Scientist: The site on this S1 motif domain-containing protein from Planctomycetota offers an exposed strand edge, a hydrophobic patch beside a helix, and a rim of acidic side chains. How does a 64-residue minibinder satisfy all three?

The target is MIGPGGKTIRGIQEDEGVTIDVEEDGLVTIAGADEASVKRALARVEALTASVQVGRIYQGTVTSVKDFGAFVEILPGKDGLCHISELADQYVSSVSDVCRVGDTMMVKVIAVDEHDRVKLSRRAAMREAATAGKDDGAP

The starting binder is QEKLEDYEDIKLVAFYPDRGMFVYQLKSGYWIYPFPLPGYEYLPDFEERRRRAAIRMAERLRRQ

Colleague: Every structure and binding effect we discuss is a computed prediction, not a measurement. The binder pairs its third strand with the target's edge: W31, Y33, F35 and the loop residue L37 make backbone hydrogen bonds to target G32, I30, V28 and G26, respectively. Binder arginines meet the acidic rim.

Scientist: Binder P34 lies in that third strand and only grazes target L27, V28 and T29. What does P34→V do?

Colleague: The calculation favors it, so it joins the parent sequence, our best design so far. Valine packs against target L27 and T29, although binder P38 loses a backbone hydrogen bond to target R56. Branched valine probably suits a strand better than proline, which restricts the backbone and lacks an amide hydrogen.

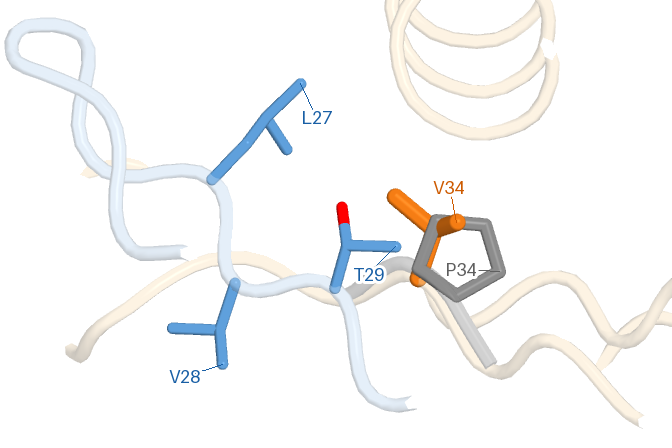
P34→V near target L27, V28 and T29, with the old side chain gray, the new one orange and target residues blue. The close-ups each come from a single predicted structure, whose polar contacts are dashed; the text goes by what most predictions agree on, which may be fewer bonds.

Scientist: In the binder's helix, R50 rests against target L27. What about R50→Q?

Colleague: That comes out neutral, and the parent keeps arginine. Glutamine also packs on L27, so the contact seems not to need a charge.

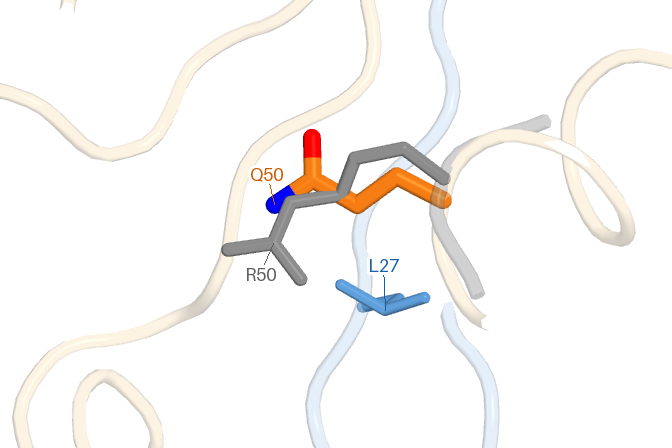
R50→Q beside target L27.

Scientist: Further along the helix, binder R56 forms a salt bridge with target E23. How does R56→Y compare?

Colleague: The calculation has no real preference. Tyrosine finds no steady contact, but binder R49 gains a bridge to E23 and packing on target L27, which may compensate. R56 stays.

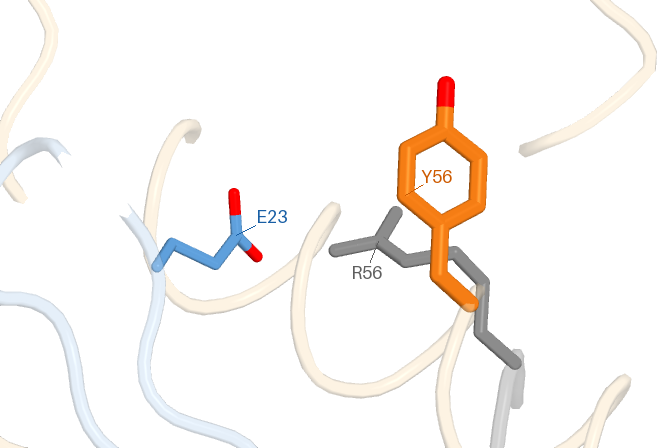
R56→Y beside target E23.

Scientist: Binder L4 is in a loop, with no steady target contact. And L4→E?

Colleague: There is no appreciable change. Glutamate makes no steady contact either, and the mutation is left behind.

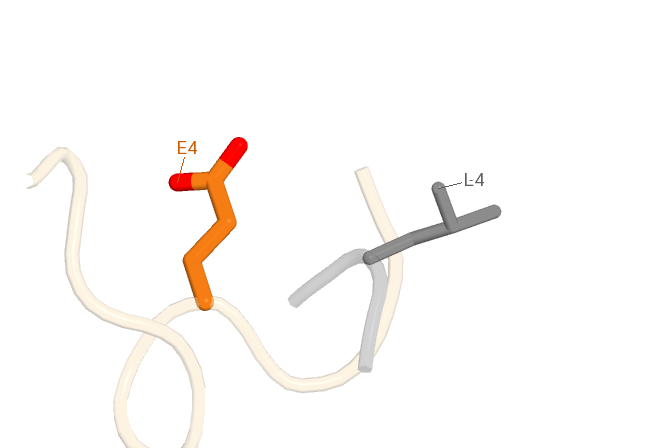
L4→E, with the old binder overlaid on the new pose and no target residue close enough to draw.

Scientist: Besides its backbone bond to target I30, binder Y33 hydrogen bonds to E35 and packs on E35, V38, K39 and L42 of the target helix. What happens with Y33→R?

Colleague: The variant is level with the parent, which retains tyrosine. Arginine keeps the backbone bond and the packing on V38, K39 and L42, but loses the E35 contacts and puts its positive charge near K39. Its long aliphatic stem may stand in for the ring.

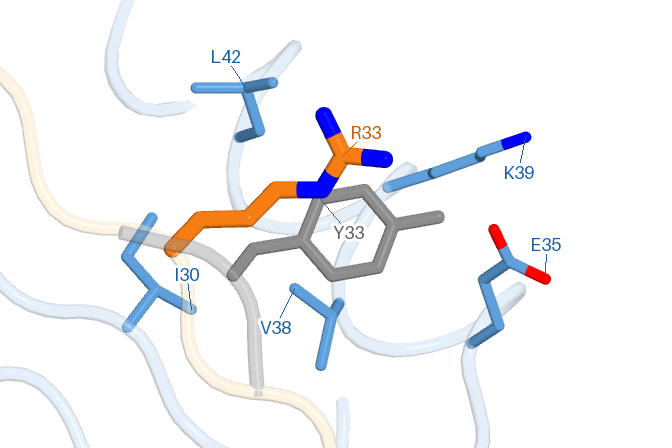
Y33→R among target I30, E35, V38, K39 and L42.

Scientist: On the same strand, binder W31 bonds to the backbone of target G32 and leans on E35. How does W31→N fare?

Colleague: It is disfavored by the calculation and dropped. Asparagine preserves the backbone bond but loses the packing on E35. Binder Y33 also loses its hydrogen bond to E35 and its packing on E35 and K39. The large indole plausibly both covers the target helix and helps position its neighbor.

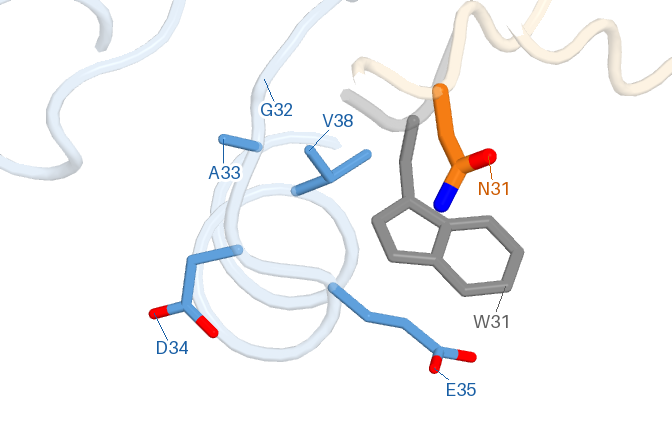
W31→N near target G32, A33, D34, E35 and V38.

Scientist: The parent's V34 touches target L27 and T29. What does the calculation make of V34→F?

Colleague: It disfavors the mutation, so valine remains. Phenylalanine packs on T29 but no longer on L27. Taken with proline, this suggests that a compact, branched side chain fits here and that extra hydrophobic bulk is no substitute.

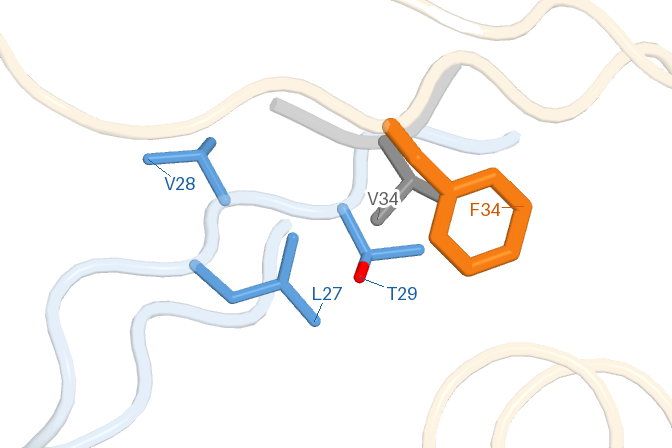
V34→F beside target L27, V28 and T29.

Scientist: Binder Y30, early in the third strand, lies against target G32 and A33. What about Y30→F?

Colleague: Neither version is preferred, and the parent is unchanged. Phenylalanine covers the same residues, so the hydroxyl appears dispensable.

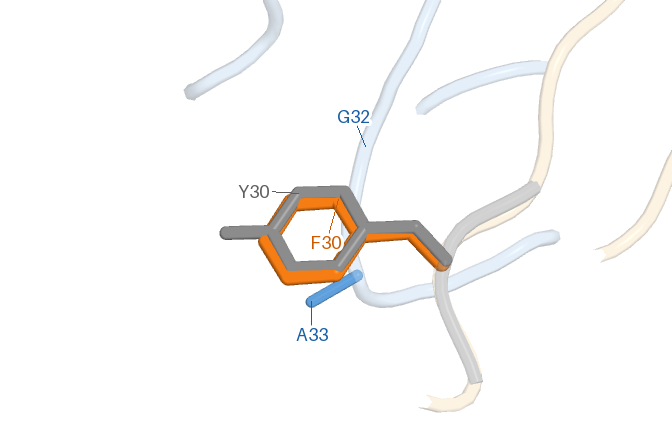
Y30→F against target G32 and A33.

Scientist: K11, in the binder's first strand, has no lasting contact with the target. Does K11→R matter?

Colleague: The calculation is indifferent, and lysine stays. Arginine conserves the charge and likewise doesn't engage the target.

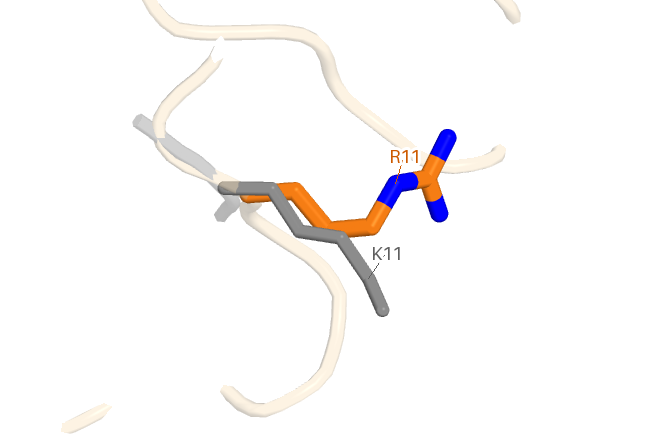
K11→R, with no target residue near enough to show.

Scientist: Near the end of the binder's helix, L61 just brushes target T19 and A31. What is the outcome of L61→N?

Colleague: This variant is disfavored and set aside. Asparagine brushes the same residues, and binder Y30 even gains packing on A31, so the contacts don't explain it. One possibility is that leucine supports the binder's own fold, since asparagine is more polar and a poorer helix former.

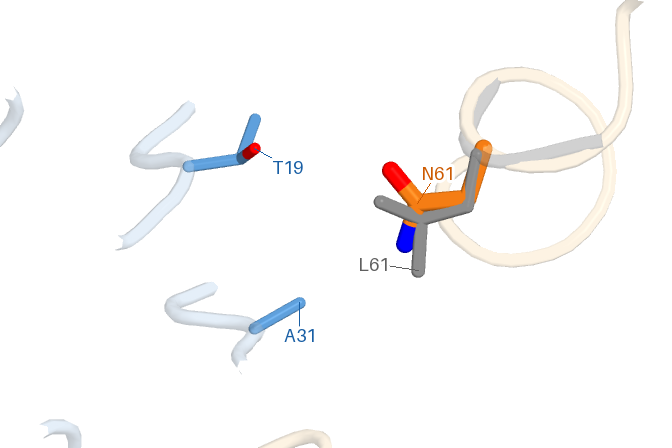
L61→N near target T19 and A31, with the old binder overlaid on the new pose.

Scientist: Back at binder Y30, over target G32 and A33, how does Y30→H do?

Colleague: It makes little difference to the calculation and isn't adopted. Histidine packs on both residues, as tyrosine and phenylalanine do. A flat ring may be sufficient against such small residues.

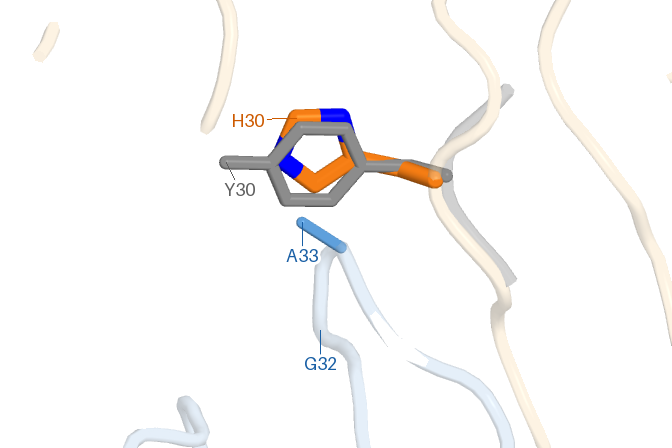
Y30→H against target G32 and A33, with the old binder overlaid on the new pose.

Scientist: From the binder's helix, R49 makes a salt bridge to target D25. And R49→A?

Colleague: The result is about even, so the parent holds on to arginine. Alanine gives up the bridge and only skims target L27. Water competes for exposed charges, which may be why this pair adds little to predicted binding.

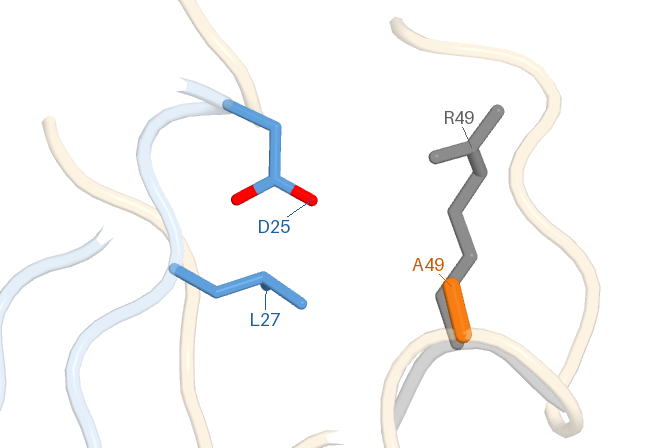
R49→A near target D25 and L27.

Scientist: Binder Y42 sits in the loop after the third strand and has no steady target contact. What does Y42→E do?

Colleague: It is favored by the calculation, and the parent sequence now carries both P34→V and Y42→E. Glutamate has no steady contact either. Nearby, binder Y40 gains packing on target L27, while binder P38 loses its packing on target T49. The loop may settle differently, but the contacts give no firm explanation.

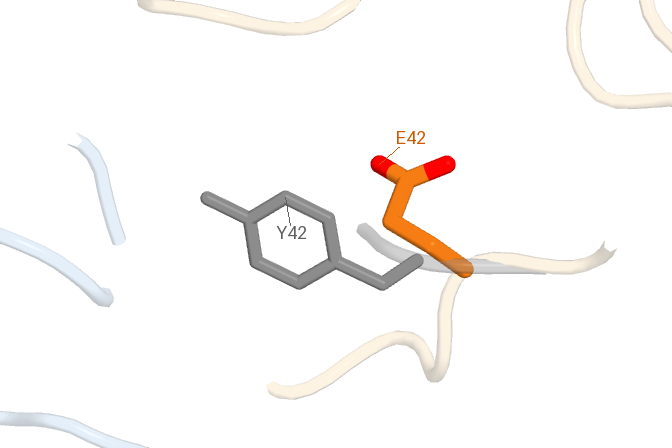
Y42→E, with the old binder overlaid on the new pose and no target residue within drawing range.

Scientist: In that loop, binder G39 makes glancing contact with target V54 and V112. How does G39→F compare with the new parent?

Colleague: The calculation rates them alike, and glycine stays. Phenylalanine packs on target D25 and G26, and binder M57 gains contact with target I20. A ring on this polar turn may offer too little to improve predicted binding.

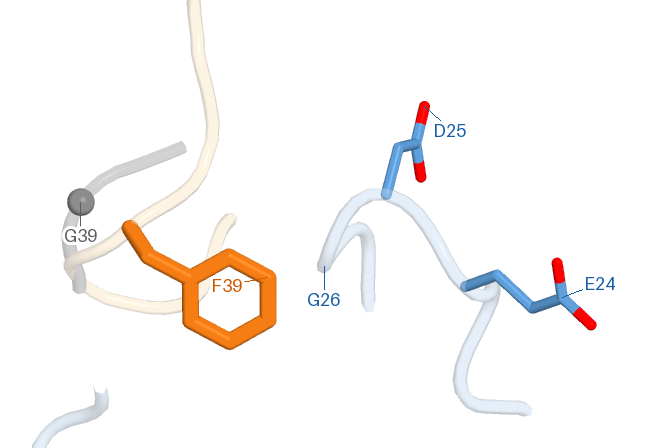
G39→F near target E24, D25 and G26, with the old binder overlaid on the new pose.

Scientist: Binder Y30 still covers target G32 and A33. What does Y30→F do in this parent?

Colleague: It is neutral again and isn't carried forward. The ring keeps the same contacts, further suggesting that the hydroxyl contributes little.

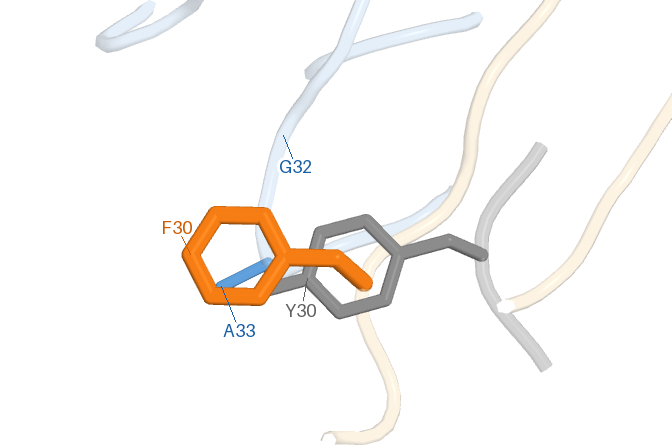
Y30→F in the updated parent, beside target G32 and A33.

Scientist: And G39→L, replacing the binder glycine that grazes target V54 and V112?

Colleague: No preference emerges, so the parent stands. Leucine makes no steady target contact. The loop seems to accept either large side chain without profiting from it.

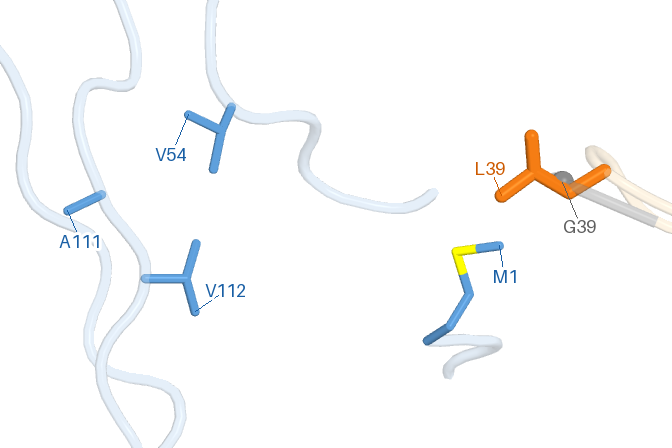
G39→L with target M1, V54, A111 and V112.

Scientist: M21, on the binder's second strand, packs on target L42. What about M21→F?

Colleague: The calculation disfavors it, and methionine is retained. Phenylalanine touches both L42 and E46, and binder M57 gains target I20, but binder Y40 loses its packing on target L27. A rigid ring may shift the fit where flexible methionine adapts, so added contacts need not mean stronger predicted binding.

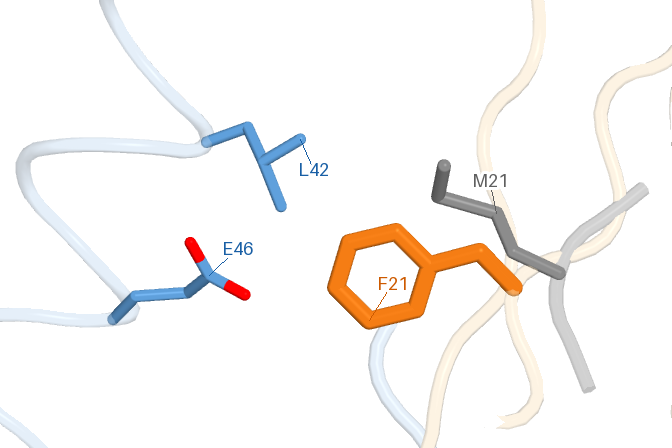
M21→F beside target L42 and E46.

Scientist: In this parent, binder Y33 bonds to the backbone of target I30, hydrogen bonds to E35 and packs on V38, K39 and L42. How does Y33→F fare?

Colleague: It is neither favored nor disfavored, and tyrosine stays. Phenylalanine loses the E35 hydrogen bond but keeps the rest, while binder W31 gains packing on target D34 and binder P38 regains target T49. As with arginine, the backbone bond and helix packing seem to matter more than the hydroxyl.

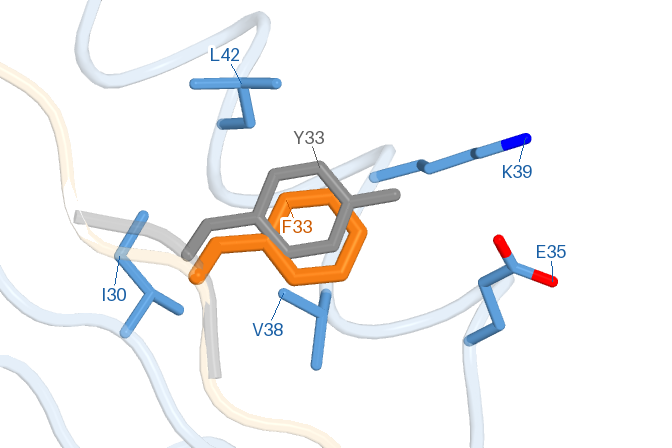
Y33→F among target I30, E35, V38, K39 and L42.

Scientist: Binder R60, in the helix, packs on target T19 and forms a salt bridge with D21. What does R60→K change?

Colleague: The calculation sees little difference, so it isn't taken up. Lysine keeps the T19 packing but loses the bridge, and binder M57 picks up target I20. This looks like another charge pair that can be spared individually.

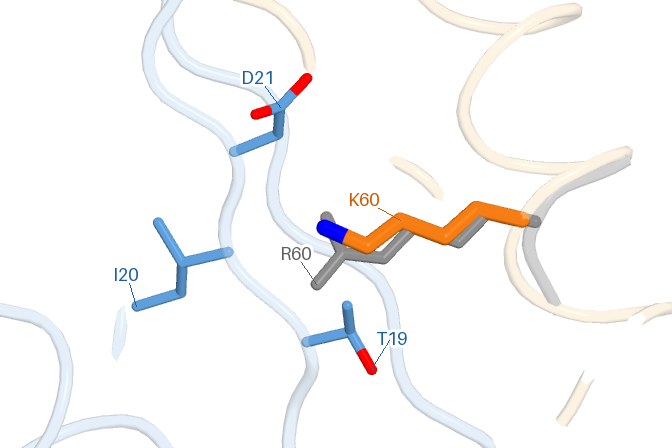
R60→K near target T19, I20 and D21.

Scientist: Which design is best overall?

Colleague: The one with P34→V and Y42→E. The calculation favors it over the start by a large margin, and its interface is predicted with confidence.

Its sequence is QEKLEDYEDIKLVAFYPDRGMFVYQLKSGYWIYVFPLPGYEELPDFEERRRRAAIRMAERLRRQ

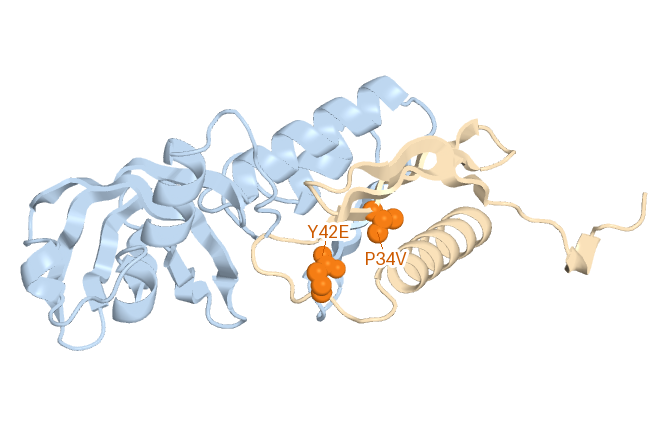
The whole final complex, with the target pale blue, the binder pale orange and the side chains changed from the start as orange spheres.

Scientist: So what does this target want from a binder?

Colleague: The predictions favor a strand paired along target G26 to G32, through binder W31, Y33, F35 and L37. F35 covers the hydrophobic patch of target V28, I30, L42 and V45, L37 reaches T49, and binder M57 lies over T19, T29 and A31, though no variant tests those three side chains.

Among the tested binder positions, the predictions prefer a large ring at 31, compact valine at 34, flexible methionine at 21, leucine at 61 and glutamate over tyrosine at 42. Position 30 accepts several rings, and 33 accepts a ring or a long side chain that can lie along the target helix. The salt bridges from binder R49, R56 and R60 can each be lost with little predicted cost, though removing them together is untested. The predictions argue against proline or phenylalanine at 34, phenylalanine at 21, and asparagine at 31 or 61.